# Side-chain replacements in a minibinder for a bacterial amidase

A protein surface that mixes charged and nonpolar groups sets a binder a difficult problem: covering the nonpolar parts sheds water profitably, but burying a charge without a partner is costly. The target here, N-acetylmuramoyl-L-alanine amidase from Alphaproteobacteria (possibly one domain of it), presented such a surface, rich in glutamate and aspartate. Nothing was measured in a laboratory; all structures and outcomes were computed predictions.

Target sequence: MIPSILLDIAVLKPRVEMDRRELGQSLSLNVEMIEQGRPNRKGTLISPSYITIHNTSNDHPGADAAAHSRFVRDKGYYLWNGEKLYVSWHYTVDDRRVIKHLPVNEHAIHAGPANRQSIAIEICMHAENDQAAANARATRLVAALMHDLGIPAGNVVPHKHWTGKNCPVLLLSGFEAFRDEAEDIRSSIETSPLETLGEDNLVTREEKDNFGVPDQIAESAEPDDHDSHEKIAESLSEFLENERS

Starting binder, 94 residues: SQEAFDDLKIELDDVIFQMRRYKRARRLARRAAGGGEPSEADQAQLAYLKENLLEAIEDYLQAYQDYQRARAGNTDGQPERAAPRAARRERRQQ

The binder met the target with two helices. Each variant was built from the current lead, initially this starting design, and compared with it. All replacements were made in the binder.

## p.Leu8Asn + p.Met19Gly

Both positions lay in the first helix, where Leu8 rested against target His229 and Met19 had no consistent partner. The pair was predicted to weaken binding.

The variant could not be placed reliably on the target. Asparagine may have covered the histidine poorly, or glycine may have loosened the helix. The lead was unchanged.

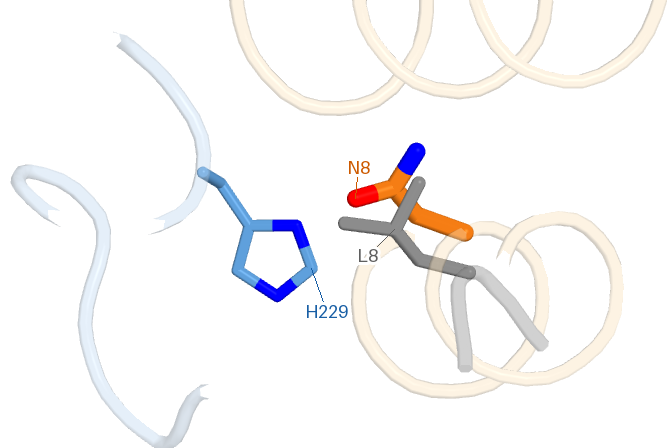
p.Leu8Asn beside target His229, with the old side chain in gray, the new one in orange and target residues in blue. Only one of the repeated predictions is pictured each time, with dashes for its possible hydrogen bonds; the text follows the consensus of the predictions, so the two can differ.

## p.Glu58Ala + p.Tyr64Trp

In the second helix, Glu58 touched target Leu240 and formed a salt bridge with target Arg244, while Tyr64 lay against target His226, His229, Glu230 and Ala233. Under these replacements, predicted affinity moved downward.

Trp64 kept the same neighbors, but Ala58 only grazed its partners. The binder shifted, and its Glu51 and Leu54 also lost target Arg244. Weaker anchoring at that arginine was a plausible cause, although the larger ring may have contributed. The variant was dropped.

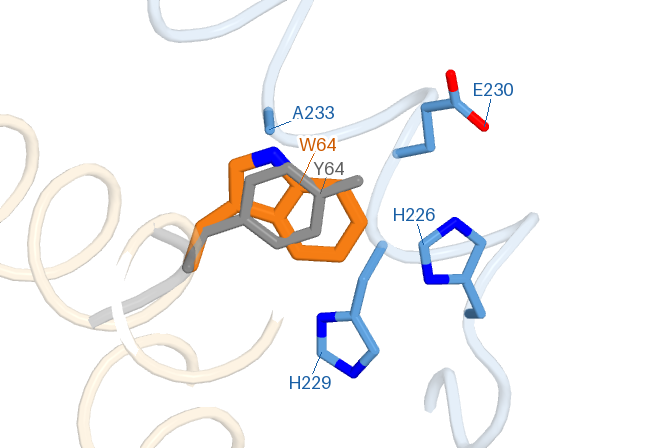
p.Tyr64Trp with target His226, His229, Glu230 and Ala233, the old binder overlaid on the new pose.

## p.Ile16Leu + p.Ile57Glu

Ile16, in the first helix, made no lasting contact; Ile57, in the second, nestled against target Leu236, Phe239 and Leu240. Were these replacements adopted, the target was expected to be held far more weakly.

No dependable binding geometry emerged, and the lead stood. A carboxylate pressed into three hydrophobic side chains seemed the likelier culprit, since it would lose water without gaining a partner.

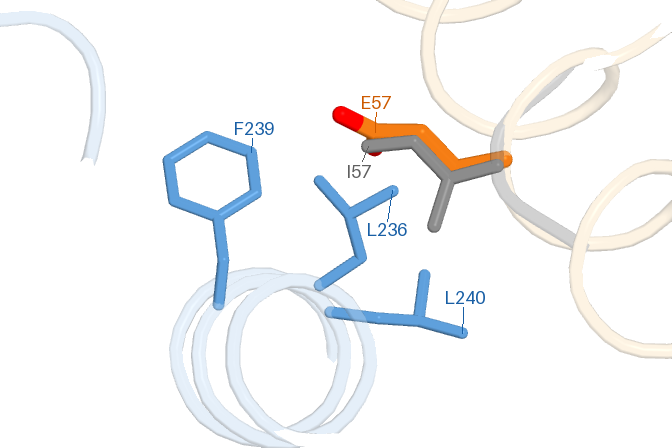
p.Ile57Glu overlaid on the earlier pose, near target Leu236, Phe239 and Leu240.

## p.Glu55Lys + p.Tyr64Gln

Glu55, in the second helix, only brushed target Arg244, whereas Tyr64 covered the patch around target His226 and His229. With this pair, the binder likely ranked below the current lead.

Its placement became uncertain. Glutamine lacked tyrosine's broad, flat surface, and lysine brought a positive charge near the arginine; either could have mattered. Neither was kept.

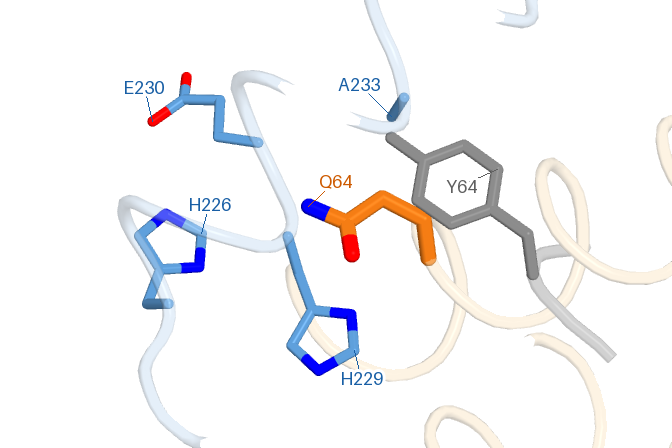
p.Tyr64Gln with target His226, His229, Glu230 and Ala233.

## p.Leu54Glu + p.Arg71Lys

Along the second helix, Leu54 contacted target Leu240, Glu243 and Arg244, and Arg71 leaned on target His226 and hydrogen-bonded to it. The computed effect on binding was strongly unfavorable.

The complex was no longer well defined, so the variant was discarded. Glutamate probably suited position 54 poorly, exchanging nonpolar cover for a negative charge beside target Glu243, though the lysine's share was unknown.

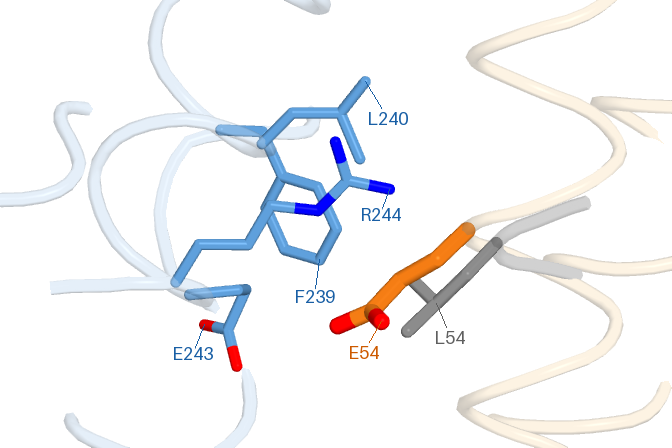
p.Leu54Glu with target Phe239, Leu240, Glu243 and Arg244.

## p.Tyr60Phe + p.Arg71Leu

Tyr60, in the second helix, hydrogen-bonded to target His229 and lay across target Ile232, Ala233 and Leu236. Arg71 supplied the bond to target His226. Introduced into the current lead, the pair produced a predicted loss in binding.

No trustworthy arrangement was found. Neither new side chain could form a hydrogen bond, so the missing tyrosine hydroxyl was a possible cause, inseparable here from the arginine's removal. The lead remained.

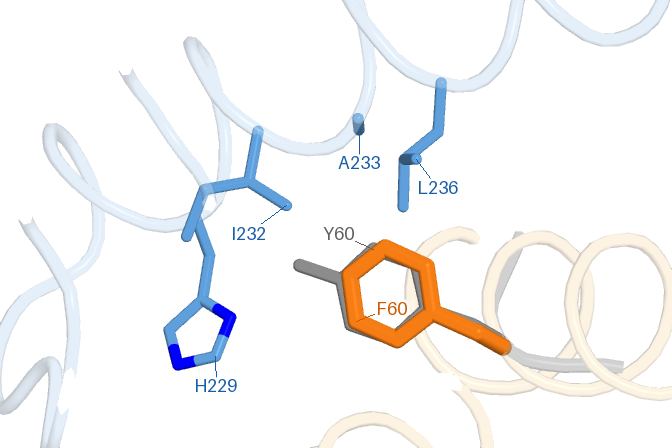
p.Tyr60Phe overlaid on the earlier pose, near target His229, Ile232, Ala233 and Leu236.

## p.Glu51Arg + p.Leu61Tyr

In the second helix, Glu51 formed a salt bridge with target Arg244, and Leu61 sat against target Ala233 and Ser237. The replacements were predicted to weaken binding greatly.

The variant found no convincing fit and was abandoned. Arginine would turn attraction into repulsion, while tyrosine may have been too bulky where the helices approached closely.

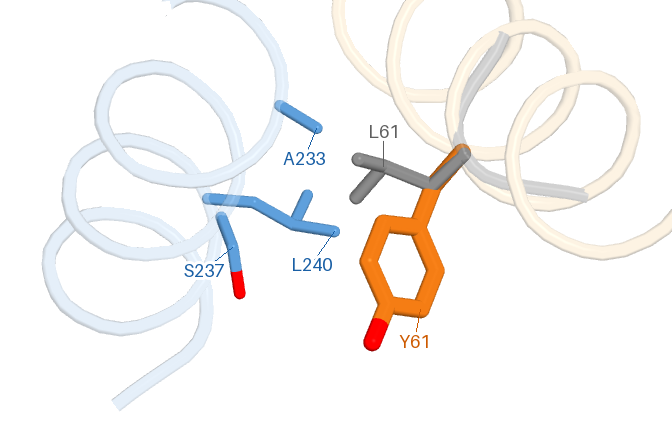
p.Leu61Tyr overlaid on the earlier pose, near target Ala233, Ser237 and Leu240.

## p.Lys23Glu + p.Arg26Trp

These first-helix residues did little at the interface: Lys23 had no regular partner, and Arg26 skimmed target Asp209. Under this pair, modelled affinity moved upward.

The binder shifted. Glu23 met target Leu45, and Trp26 spread over target Leu45, Glu106 and Asn210. Binder Tyr22 also reached target Leu45 and hydrogen-bonded to target Asn210, while binder Arg27 touched target Gly43. The gain probably came from engaging these loops, though neither replacement could be credited alone. This variant became the current lead.

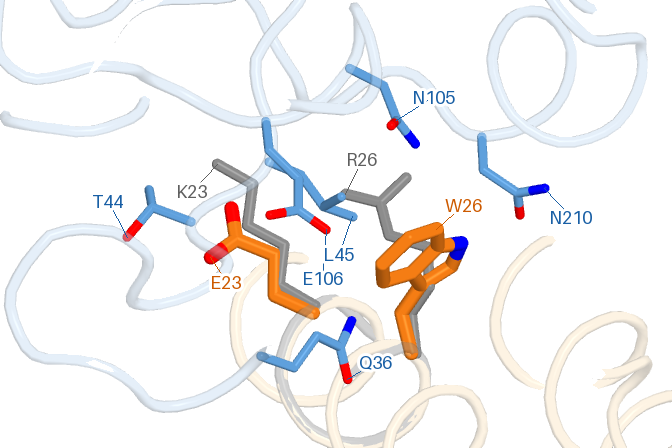
p.Lys23Glu + p.Arg26Trp with target Thr44, Leu45, Glu106 and Asn210, the old binder overlaid on the new pose.

## p.Met19Ile

In the new lead, Met19 of the first helix touched Val213 in a target loop. Were isoleucine adopted there, the target was expected to be held much more weakly.

The binder's position became doubtful, and methionine stayed. Both residues were hydrophobic, so shape may have been responsible: isoleucine branches next to the backbone and adapts less readily to a confined space.

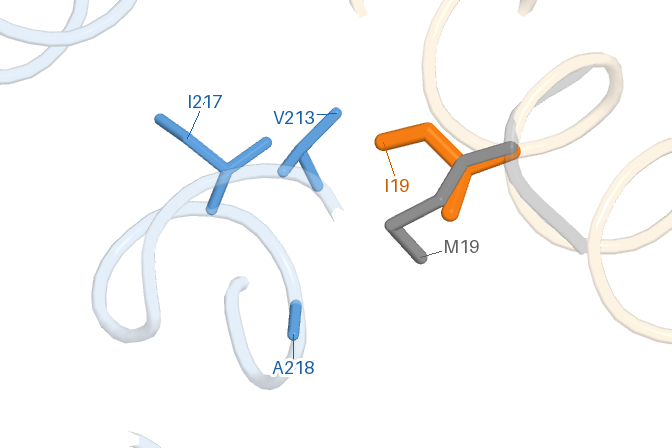
p.Met19Ile overlaid on the earlier pose, near target Val213, Ile217 and Ala218.

## p.Leu61Glu

Leu61 now contacted target Leu236 as well as Ala233 and Ser237. With glutamate in its place, the binder likely ranked far below the current lead.

No reliable complex was obtained, and leucine was retained. Burying a charge on this largely nonpolar face was the probable penalty. Taken with the earlier tyrosine variant, this suggested a need for a moderately sized hydrophobic residue.

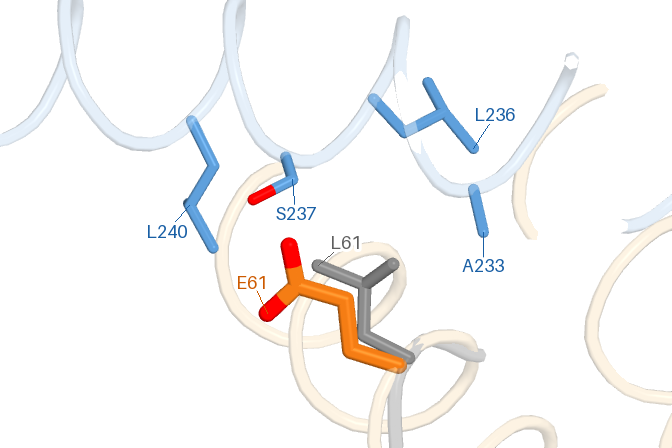
p.Leu61Glu overlaid on the earlier pose, near target Ala233, Leu236, Ser237 and Leu240.

## p.Tyr22Asn + p.Leu54Thr

Tyr22, in the first helix, touched target Leu45 and Asn210, hydrogen-bonding to the latter. Leu54 still met target Leu240, Glu243 and Arg244. For binding, the prediction was markedly unfavorable.

The variant lacked a credible docking position and was set aside. Both replacements were smaller and more polar, so each may have uncovered a target leucine.

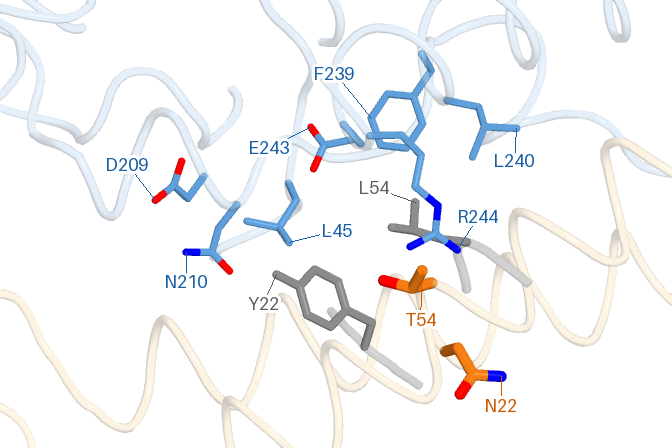
p.Tyr22Asn + p.Leu54Thr overlaid on the earlier pose, near target Leu45, Asn210, Leu240, Glu243 and Arg244.

## p.Phe5Trp + p.Glu55Gln

Phe5, early in the first helix, lay against target Asp224 and His229; Glu55 was at the fringe of target Arg244. Introduced into the current lead, the pair produced no net change in predicted binding.

Trp5 added target Asp225, and Gln55 remained marginal. Elsewhere, binder Pro38 gained target Glu206 while binder Leu61 lost target Leu236. These peripheral positions appeared tolerant of conservative changes, but the lead was not replaced.

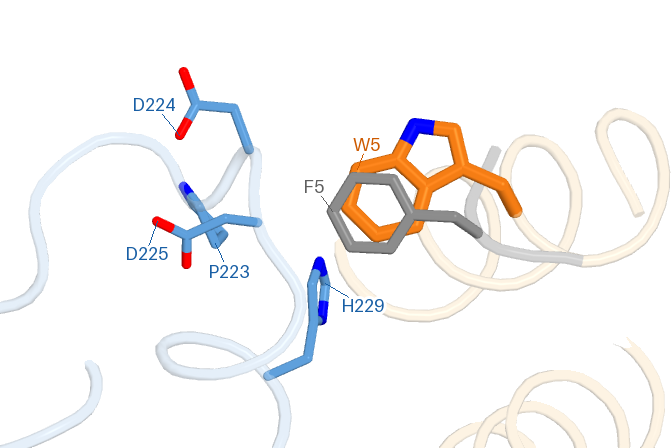
p.Phe5Trp with target Pro223, Asp224, Asp225 and His229.

## p.Trp26Val + p.Arg71Thr

Trp26 covered target Leu45, Glu106 and Asn210, and Arg71 still hydrogen-bonded to target His226. The replacements had essentially no predicted effect on binding.

Val26 kept target Leu45 and Asn210, whereas Thr71 had no stable partner. Binder Arg30 gained contacts with target Pro103 and Asn105 and a salt bridge to target Glu106, perhaps compensating. Neither the large ring nor the bond to the histidine seemed essential. The lead stayed.

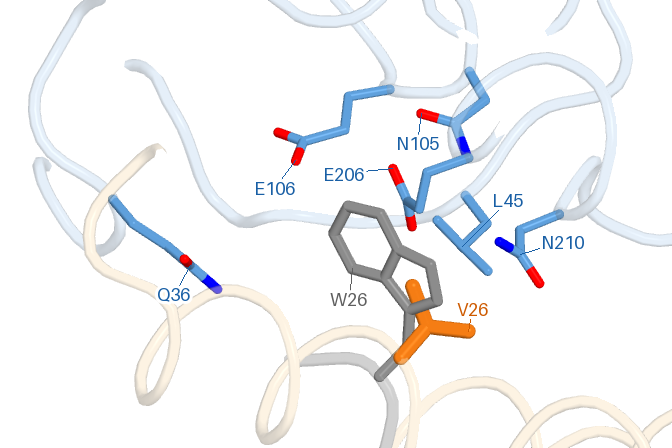
p.Trp26Val with target Leu45, Asn105, Glu106 and Asn210.

## p.Arg27Gln + p.Lys50Glu

Arg27, in the first helix, touched target Gly43. Lys50, in the second, formed a salt bridge with target Glu243 and a hydrogen bond to the backbone of target Asp209. Under this pair, computed affinity fell steeply.

The binder could not be located with confidence. Reversing a charge between two acidic residues was the more obvious liability, although the glutamine was not tested separately. Both were rejected.

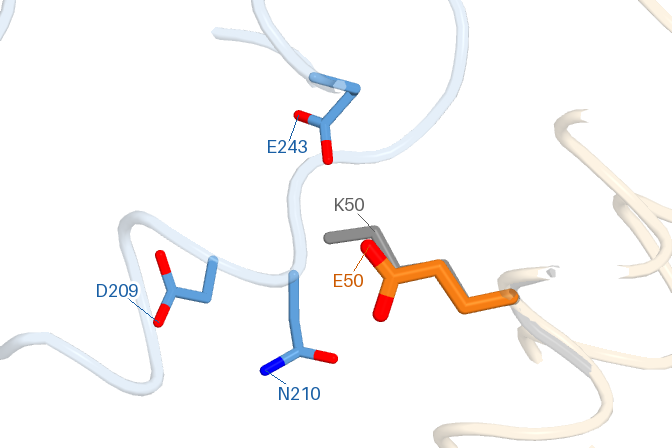
p.Lys50Glu overlaid on the earlier pose, near target Asp209, Asn210 and Glu243.

## p.Ile57Met + p.Tyr67Leu

Ile57 occupied the patch formed by target Leu236, Phe239 and Leu240; farther along the second helix, Tyr67 made glancing contact with target His226. Were both replaced in this way, the target was expected to be held far more weakly.

No clear binding mode survived, and the lead stood. Because methionine was also nonpolar, the patch may have required isoleucine's particular shape, but the earlier contacts did not readily explain so large a loss.

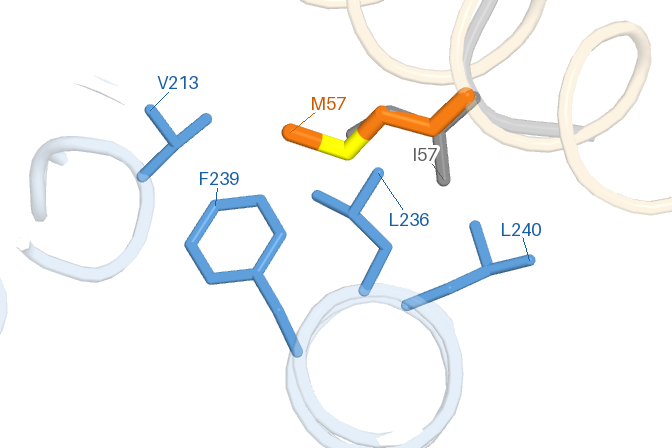
p.Ile57Met overlaid on the earlier pose, near target Val213, Leu236, Phe239 and Leu240.

## p.Val15Ile + p.Trp26Tyr

In the first helix, Val15 just reached target Leu236, while Trp26 lay over target Leu45, Glu106 and Asn210. With these replacements, the binder likely ranked alongside the current lead.

Ile15 grazed target Ile217 and Leu236. Tyr26 kept target Leu45 and Asn210 and hydrogen-bonded to target Glu206, while binder Arg30 paired with target Glu106. Position 26 again appeared to accept different side chains able to cover the leucine. The lead was retained.

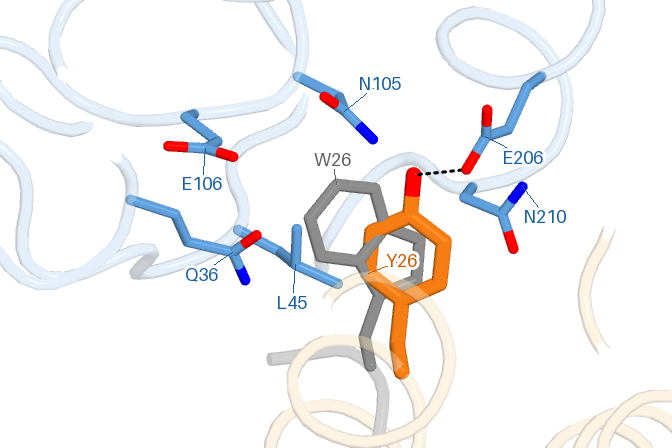
p.Trp26Tyr with target Leu45, Glu106, Glu206 and Asn210.

## p.Met19Asn

Met19 rested against the target loop at Val213. For asparagine at this position, the predicted effect was strongly favorable.

Asn19 preserved that contact and added a hydrogen bond to the backbone of target Val213; binder Pro38 also met target Glu206. A short amide could apparently satisfy a backbone group, which methionine, isoleucine and glycine side chains could not. This single replacement gave the new lead.

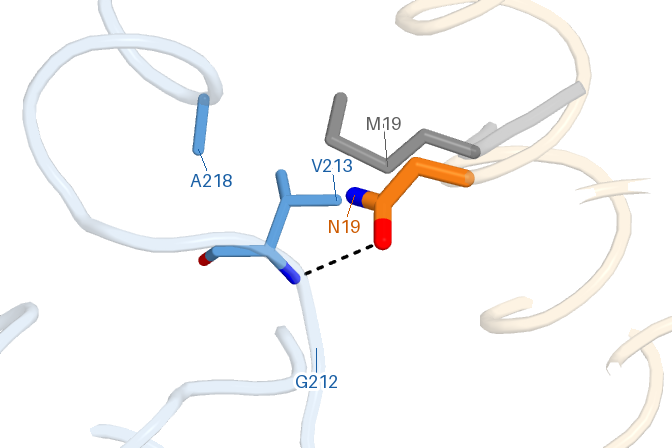
p.Met19Asn with target Gly212, Val213 and Ala218.

## p.Tyr22Leu + p.Arg71Thr

Tyr22 contacted target Leu45 and hydrogen-bonded to target Asn210, while Arg71 engaged target His226. Introduced into the current lead, the pair produced a large gain in predicted binding.

Leu22 kept only target Leu45, and Thr71 had no persistent contact, but binder Trp26 now lay against target Pro103, Glu106 and Glu207. Leucine may have made room for the tryptophan while preserving nonpolar cover that asparagine could not provide. Neither replacement was tested alone, and both were carried forward.

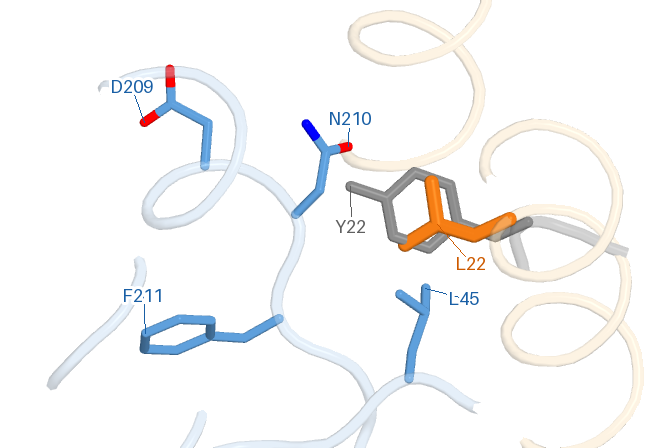
p.Tyr22Leu with target Leu45, Asp209, Asn210 and Phe211.

## The resulting design

The best design carried p.Met19Asn + p.Tyr22Leu + p.Lys23Glu + p.Arg26Trp + p.Arg71Thr. It was predicted to bind far better than the starting design, with a confidently modelled interface.

Final sequence: SQEAFDDLKIELDDVIFQNRRLERAWRLARRAAGGGEPSEADQAQLAYLKENLLEAIEDYLQAYQDYQRATAGNTDGQPERAAPRAARRERRQQ

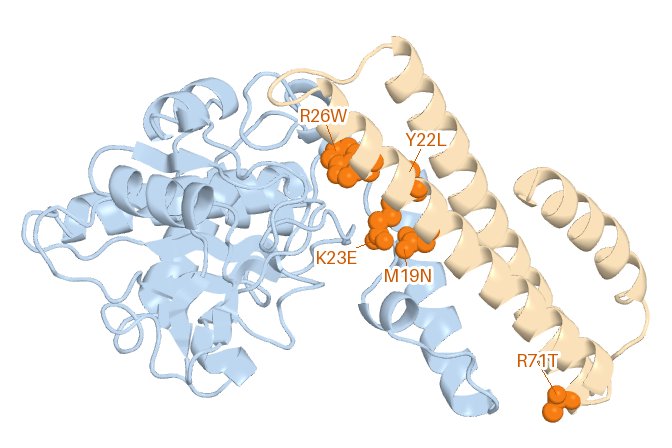
The final complex, with the target in pale blue, the binder in pale orange and side chains differing from the start as orange spheres.

## What the predictions favored

On the second helix, the predictions favored a hydrophobic core of Leu54, Ile57 and Leu61 against the target face running from Ala233 to Leu240, with Tyr60 and Tyr64 beside target His229. Complementary charges bordered it: binder Lys50 against target Glu243, and binder Glu51 and Glu58 against target Arg244. Much of this evidence came from paired replacements.

On the first helix, they favored a small hydrogen-bonding amide at position 19 for the backbone of target Val213, and Leu22, Glu23 and Trp26 gathered around target Leu45. Binder positions 5, 15, 26 and 71 allowed some latitude.

They argued against burying acids in the core, changing the size or shape of its side chains, reversing the bordering charges, or placing isoleucine at binder position 19.